# Side-chain replacements in a minibinder against ribonuclease VapC

The target is ribonuclease VapC from Actinomycetes, a member of a family best known as the toxins of bacterial toxin–antitoxin systems. The site addressed here combines the target's N terminus with nearby strand residues, the ends of two helices and the adjoining loops. The binder is a 94-residue minibinder. All structures and outcomes below are computed predictions, and no binding has been measured.

Target sequence: MIIVIADTSGLVAALDSAHPEHLAVNEAITAAGLLVMSPLPPAELDHVATRELGREAAVSAVDDLRRWMSRGRVVLPEITQDHLGAAQSVRVRCRALDLDLAHAVNVALAVDYDTDAILTLDRRDCRAVRPLGRHKAFRVLPDDLPL

Starting binder sequence: SKIERILEKAKKALKEGAKRVAELEGIEDPEEVLSEEEIEEALKKIKEALEEGEYVDLKIPLKNGVIKVLVIKGKRVRVIIQVGDWFHTIEEKN

Predicted starting complex, target first:
């Protein structure tokens, strides 16, 4: 069974059938046994859609995400103070990458689920970040398919 | 004990998984998907995995398929059970 941590860019591609990476991202989701997503990607989706398309479009985009989640095998875990602490230490360690909080939280979640697999289109940053747990490097999906 | 609570939840999950797979595949009797004997065998292997280590990925053969179980021990103990296309996650504080 393979567990994959999802970030915002991967989720956007999964939701948008016109996205150039749509098919590859959905192949990666199909290959995964379980998809894990923190609450931060939905917040990022809302913010980006509001800025670019307006509040009404953002509300609609988040509803699409909710419908997508109800069709998939997705876990939405609790994010704790310990997750934020680990995330902040990653951001300090990797200061040159200028990681946002959502990326750093995904590094912490990877420890919880003992996985090296991240679903993201932010390939450069994800390859540069060292995992906190026992894994040597992240597998960046969909690019690193097959699993 | 923690292991006993996890095993009780796992037994319920395996029975529910058999029922759900039977419904999806048009099988009248969930026993054909996952028998009571196969459930007890799976629970023995899950117990051994919970006692054995921090990461155990199990493939448990059935008469007509396989069960996949992933045991992850960290700050929380997670047992992820897959029966066919049906998934269930059990989580307990360590």
């Amino acid at each position: 069974m393979i567990i994959v941590i999802a970030d915002t860019s991967g989720l956007v591609a999964a939701l948008d059938s016109a996205h150039p990476e749509h098919l590859a991202v959905n192949e990666a989701i199909t290959a995964a046994g379980l998809l894990v997503m923190s609450p931060l990607p939905p917040a990022e989706l809302d913010h980006v859609a509001t800025r670019e398309l307006g509040r009404e479009a953002a509300v609609s985009a988040v509803d699409d995400l909710r419908r997508w989640m109800s069709r998939g095998r997705v876990v939405l875990p609790e994010i704790t103070q310990d997750h934020l602490g680990a995330a902040q230490s990653v951001r300090v360690r990797c200061r040159a990458l200028d990681l946002d909080l959502a990326h750093a939280v995904n590094v912490a979640l990877a420890v919880d689920y003992d996985t090296d697999a991240i679903l993201t289109l932010d390939r450069r940053d994800c390859r540069a970040v060292r995992p906190l747990g026992r894994h040597k490097a992240f597998r960046v999906l969909p690019d690193d398919l097959p699993l | 004990s923690k292991i006993e609570r996890i095993l009780e939840k796992a037994k319920k999950a395996l029975k529910e998984g058999a029922k759900r797979v039977a419904e999806l595949e048009g099988i009248e009797d969930p026993e054909e998907v996952l028998s009571e004997e196969e459930i007890e065998e799976a629970l023995k292997k899950i117990k051994e995995a919970l006692e054995e280590g921090e990461y155990v990925d199990l493939k448990i053969p059935l008469k007509n398929g396989v069960i996949k179980v992933l045991v992850i021990k960290g700050k929380r103990v997670r047992v992820i059970i897959q029966v066919g296309d049906w998934f269930h996650t059990i989580e307990e504080k360590n």

On the target, M1, I3 and L34 form a hydrophobic patch, with G33 and V75 also in the site. One flank comprises helical S70 and R71 and loop residues G72 and R73. The other comprises helical D112 and Y113 and loop residue D114. The binder faces this surface with four strands and their connecting loops. Each design makes one replacement in the current lead, the best binder up to that point, and is compared with it. The starting binder is the first lead.

## Strand 3, its preceding loop and a helix outside the interface

With K75Q, the binder appears in the prediction to bind the target less tightly. K75 lies in the binder loop before strand 3 and forms a salt bridge with target D82. Glutamine is polar but uncharged, so loss of the ion pair is a plausible cause. The variant has no reliably modelled position on the target, which leaves the contacts of Q75 unknown.

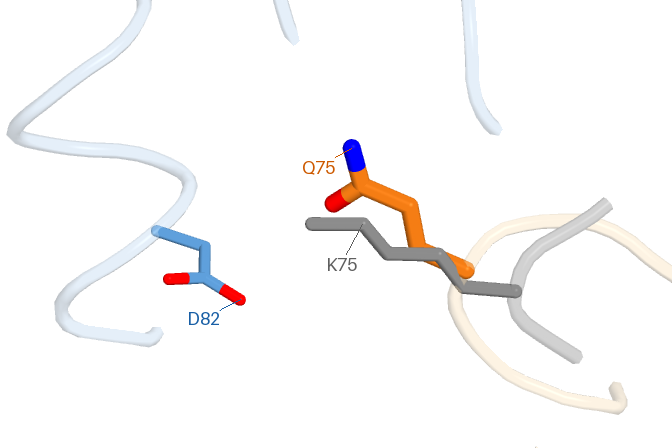
The K75Q replacement beside target D82, with the old side chain in gray, the new one in orange and the target residue in blue. Each close-up shows one of several predicted models, with close polar atoms joined by dashes; the text counts only contacts that most of the models share.

The K75S variant is assessed next, and its predicted binding is weaker than that of the current lead. Serine removes both the charge and most of the reach that lysine uses to meet target D82. The complex is again uncertain, but the result suggests that a small hydroxyl group cannot stand in for the salt bridge.

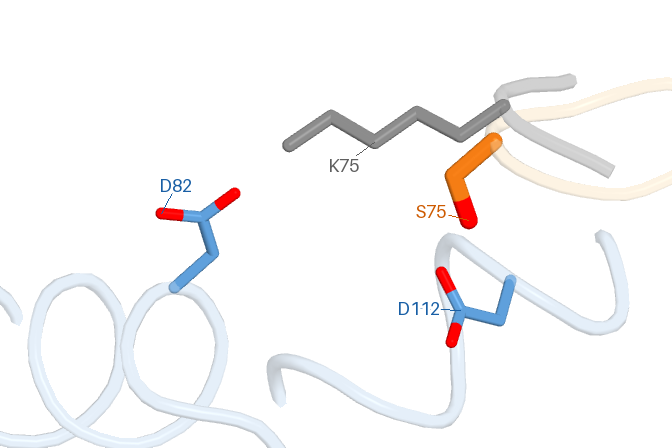
The K75S replacement, with target D82 and D112.

Between the current lead and the R78F variant, the better predicted binder is the lead. R78, on binder strand 3, rests against target D112 and Y113 and forms a salt bridge with D112. Phenylalanine could in principle stack with the tyrosine, but no dependable arrangement of the complex emerges. A rigid ring may fit this space less well than a long, flexible side chain.

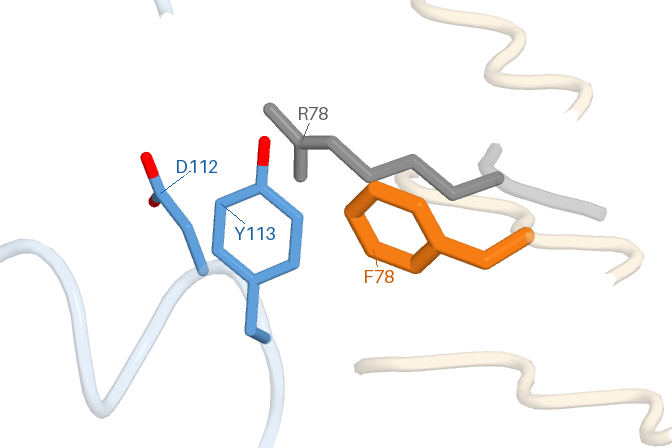
The R78F variant laid onto the current lead's pose, with target D112 and Y113.

If K75I is made, the binder is predicted to bind the target less well. A branched hydrocarbon takes the place of the loop's charged partner for target D82, and its contacts cannot be assigned with confidence. Glutamine, serine and isoleucine differ widely but all lack a positive charge, which suggests that this charge matters in the starting binder.

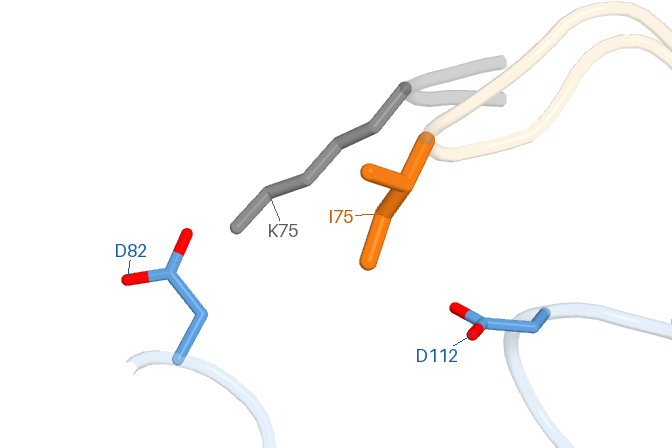
The K75I variant laid onto the current lead's pose, with target D82 and D112.

With K44R, the binder is expected to bind about as tightly as before. K44 sits on binder helix 2 and has no persistent contact with the target, so an exchange that preserves its charge probably has little to disturb. The variant's placement on the target is uncertain, and the replacement is not carried forward.

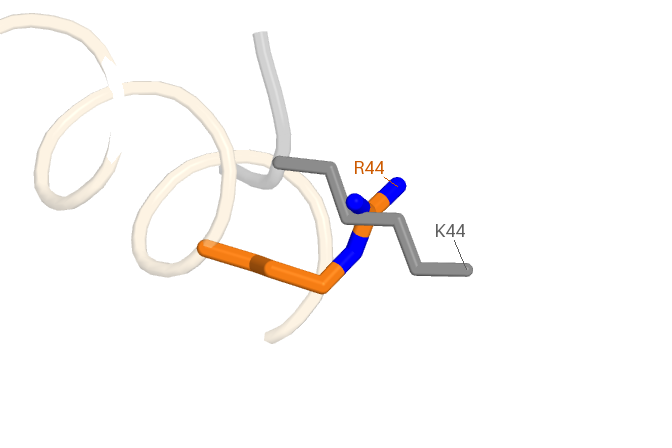
The K44R replacement, with no target residue near enough to be drawn.

With I80L, the modelled binder appears to hold the target less tightly. I80, on binder strand 3, lies against target M1 and L34 in the hydrophobic patch. Leucine has the same size but branches farther from the backbone and is less inclined to form a strand. Either difference could matter, although the variant's complex is too uncertain to distinguish them. The starting binder remains the current lead.

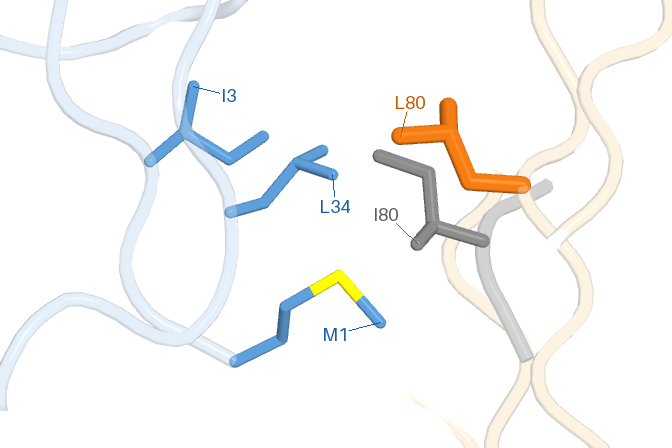
The I80L replacement, with target M1, I3 and L34.

## Strand 1, facing target D114 and the N terminus

For the Y55Q variant, predicted binding is far stronger than that of the current lead. Y55, on binder strand 1, lies against target D114, whereas Q55 only grazes target D114 and R134. The gains appear elsewhere, on binder strand 4: W86 now rests on target R71, and F87 forms a backbone-to-backbone hydrogen bond with the same residue. Binder R78 meanwhile loses its salt bridge with target D112.

One interpretation is that a flexible, polar amide in place of the bulky ring lets the sheet settle differently and engage the opposite flank of the site. Y55Q is carried forward, and this design becomes the current lead.

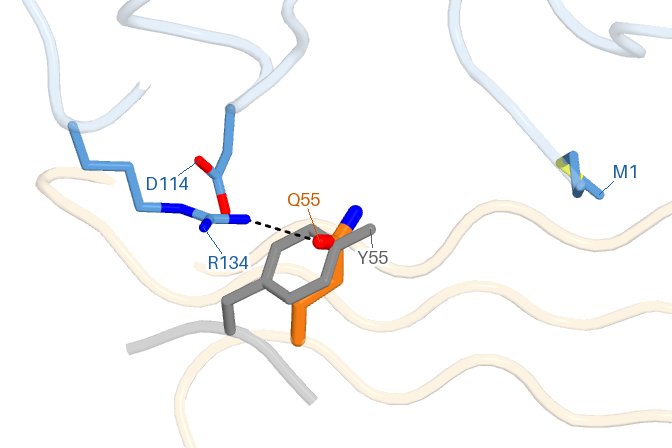
The Y55Q replacement, with target M1, D114 and R134.

Of the current lead and the Q55M variant, the lead is predicted to be the better binder by a wide margin. Methionine resembles glutamine in length and flexibility, yet gives no trustworthy model of the complex. Removing the tyrosine ring is therefore not enough. A polar side chain may be better tolerated near the charges of target D114 and R134, although the faint contacts of Q55 do not explain so large a difference.

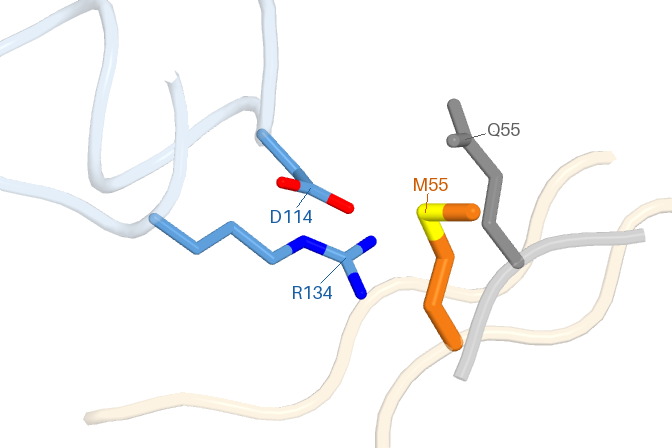
The Q55M replacement, with target D114 and R134.

If D57V is made, the binder is predicted to bind far worse. D57, also on binder strand 1, forms a hydrogen bond with the backbone of target M1. A valine side chain cannot make this bond, and the variant has no well-defined position on the target. Valine generally suits strands, so the likelier cause is the loss of a polar anchor at the target's N terminus.

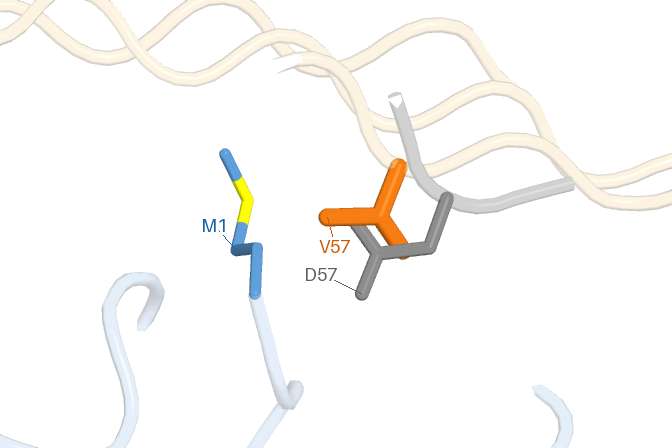
The D57V variant laid onto the current lead's pose, with target M1.

## Strands 3 and 4, facing the target's helix ends

With R78K, the binder is expected to bind much less tightly. In the current lead, binder R78 donates a hydrogen bond to the backbone of target D112 and lies along target Y113. Lysine keeps the charge but is shorter and ends in a compact ammonium group instead of a flat guanidinium. Its contacts cannot be modelled reliably here, but positive charge alone seems insufficient.

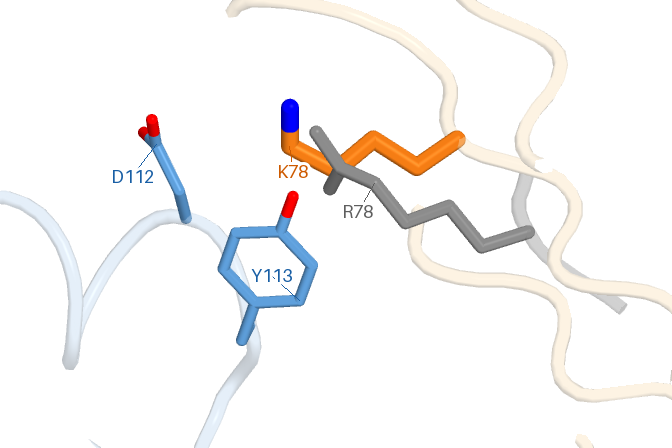
The R78K replacement, with target D112 and Y113.

With F87S, the binder appears in the prediction to bind far less tightly. F87, on binder strand 4, covers target G33, G72 and R73, while its backbone bonds to that of target R71. Glycines leave the main chain exposed, offering a surface on which an aromatic ring can lie closely. Serine could in principle keep the backbone bond but is probably too small to cover this surface, and the variant is not placed with any certainty.

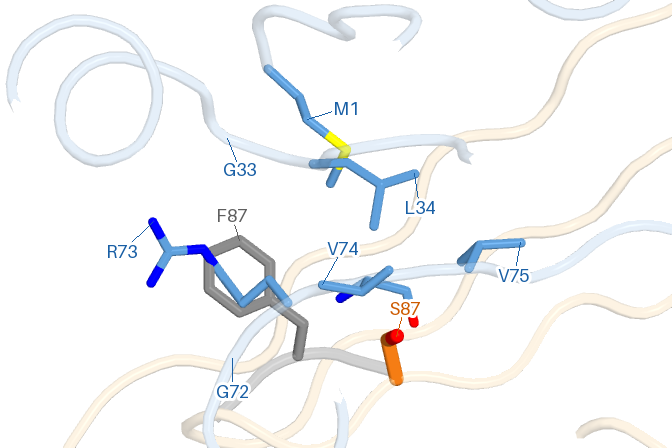
The F87S replacement, with target M1, G33, L34 and G72 through V75.

The W86E variant is assessed next, and its computed binding is far weaker than that of the current lead. W86, on binder strand 4, rests against target R71, whereas E86 hardly reaches it. The salt bridge between binder R78 and target D112 returns but does not compensate. Although glutamate might seem a natural partner for arginine, R71 appears better served by a broad ring against which its side chain can lie.

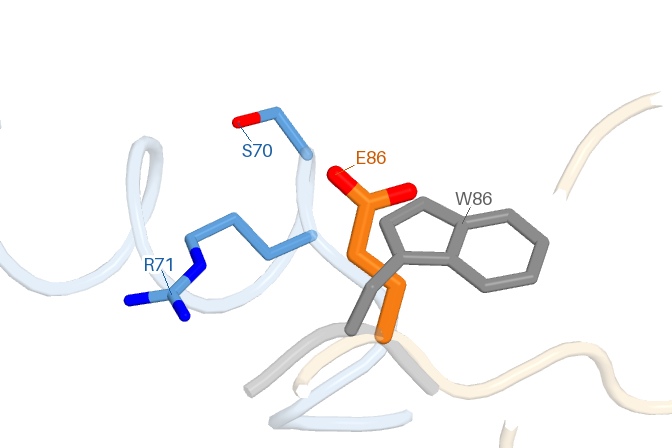
The W86E replacement, with target S70 and R71.

## Strands 2 and 3, around target Y113

Between the current lead and the I72Q variant, the better predicted binder is the variant. I72, on binder strand 2, makes a nonpolar contact with target Y113, while Q72 forms a hydrogen bond with that residue's backbone. Binder I80 also gains a contact with target I3. Backbone groups at helix ends often lack partners within the helix, so an amide that reaches one may help to fix the sheet over the hydrophobic patch. The current lead becomes Y55Q+I72Q.

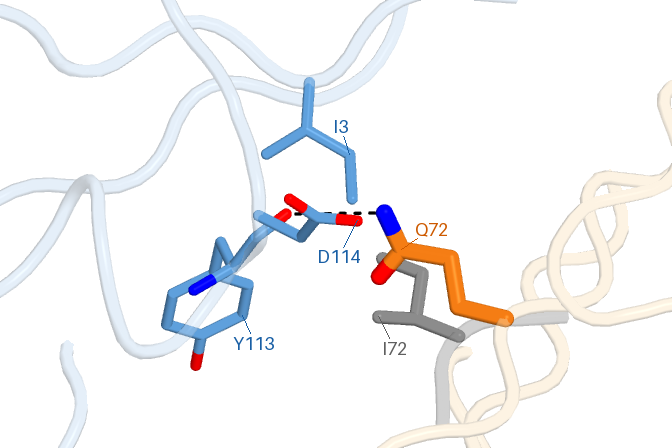
The I72Q replacement, with target I3, Y113 and D114.

If R78K is made in this new lead, the binder is predicted to bind worse. The penalty is smaller than before, and binder K78 keeps both the hydrogen bond to the backbone of target D112 and the contact with target Y113. The contacts therefore do not explain the loss.

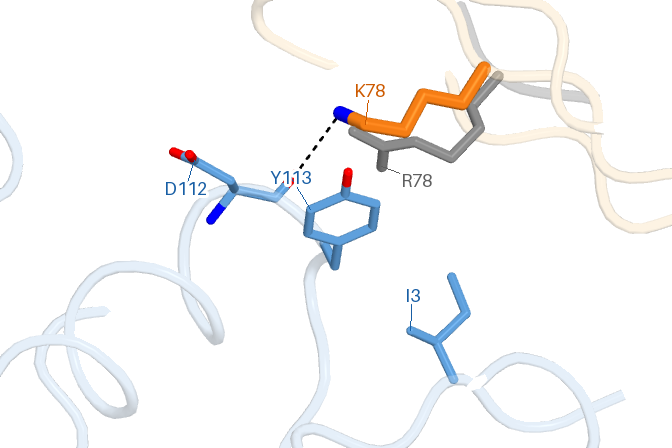
The R78K replacement, with target I3, D112 and Y113.

With R78M, the binder is expected to bind about as tightly as the current lead. Binder M78 still lies against target Y113 but gives up the hydrogen bond to target D112. Neither that bond nor the charge thus seems essential in this background. Arginine and methionine may both offer the tyrosine a more suitable surface than lysine does, while adapting more readily than phenylalanine. With no predicted gain, the lead keeps R78.

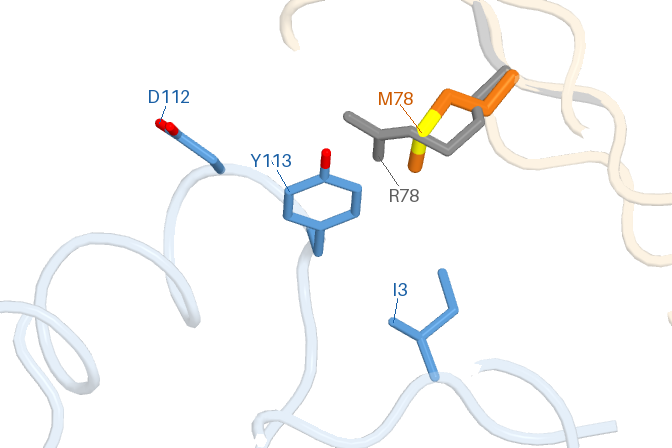
The R78M replacement, with target I3, D112 and Y113.

## Strand 2 and the loop before strand 4

With L70E, the modelled binder appears to bind far less tightly. L70, on binder strand 2, sits against target M1 and I3. Glutamate at this position would have to shed water to lie on a nonpolar surface, which is usually costly for a charged group. This is a likely explanation, although the variant yields no reliable complex in which to check it.

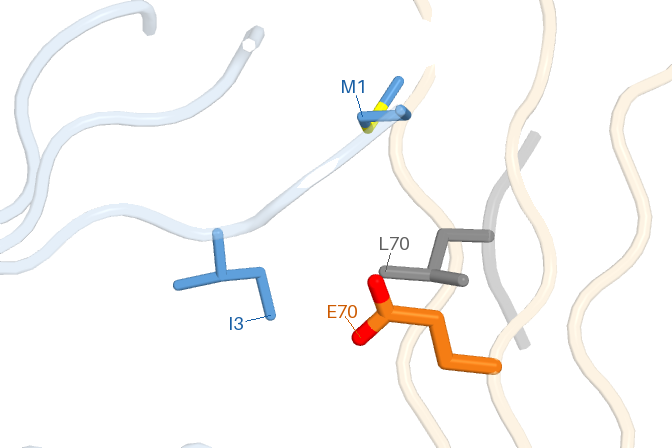
The L70E variant laid onto the current lead's pose, with target M1 and I3.

For the D85P variant, predicted binding is much weaker than that of the current lead. D85, in the binder loop before strand 4, now only brushes target R71 and R73, so its contacts do not account for the size of the effect. Proline restricts the backbone and lacks an amide hydrogen, and it may distort the turn that positions binder W86 and F87. How the variant sits on the target is unresolved.

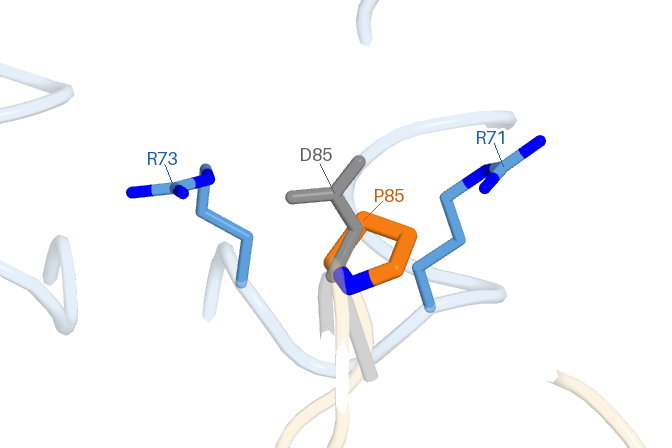
The D85P variant laid onto the current lead's pose, with target R71 and R73.

Of the current lead and the Q72W variant, the lead is by far the better predicted binder. The replacement removes the amide with which binder Q72 bonds to the backbone of target Y113, and no credible binding geometry results. A large, rigid indole may also crowd this helix end. Together with the isoleucine result, this suggests that the position suits a slender hydrogen-bonding side chain better than hydrophobic bulk.

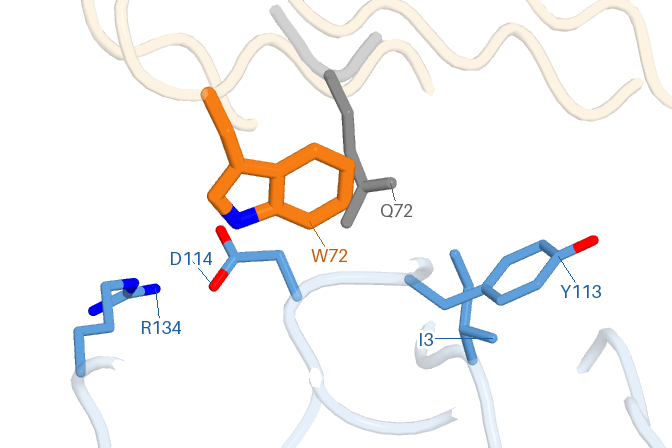
The Q72W variant laid onto the current lead's pose, with target I3, Y113, D114 and R134.

## The interface as a whole

The best design of the series is Y55Q+I72Q. It is predicted to bind far better than the starting binder, and its interface is modelled with confidence.

Final binder sequence: SKIERILEKAKKALKEGAKRVAELEGIEDPEEVLSEEEIEEALKKIKEALEEGEQVDLKIPLKNGVIKVLVQKGKRVRVIIQVGDWFHTIEEKN

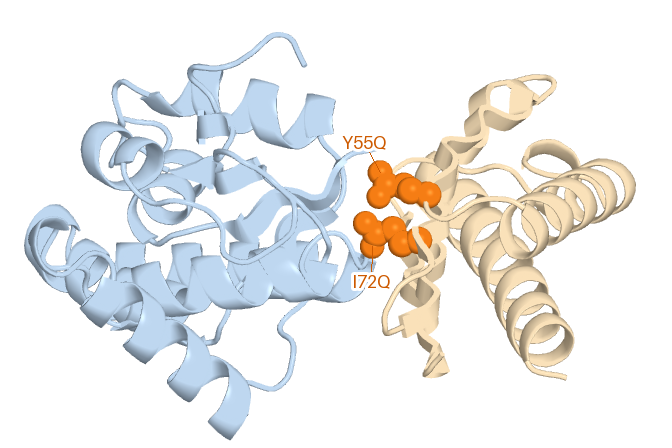
The whole final complex, with the target in pale blue, the binder in pale orange and the side chains that differ from the start as orange spheres.

The predictions favor a sheet with a hydrophobic center, bordered by hydrogen bonds to the target's backbone. At the center, binder L70 and I80 cover target M1 and I3, and I80 also reaches L34. Both chemistry and shape appear to count, since glutamate at 70 and even leucine at 80 lower predicted binding. Around them, binder D57, Q72 and R78 bond to the backbones of target M1, Y113 and D112, respectively. Positions 57 and 72 favor polar side chains that can make these bonds, while position 78 accepts arginine or methionine against Y113.

On the other flank, the predictions favor aromatic residues on binder strand 4. W86 lies against target R71, and F87 covers target M1, G33, G72 and R73 while pairing its backbone with that of R71. Binder position 55 favors glutamine over tyrosine or methionine despite making little contact. Lysine is preferred at 75 in the starting binder, although its salt bridge is not among the final contacts.

The choices to avoid, according to the predictions, are a negative charge over the hydrophobic patch, nonpolar side chains at 57 and 72, and phenylalanine or lysine at 78. The same holds for proline at 85 and for exchanging the rings at 86 and 87 for acidic or small polar side chains.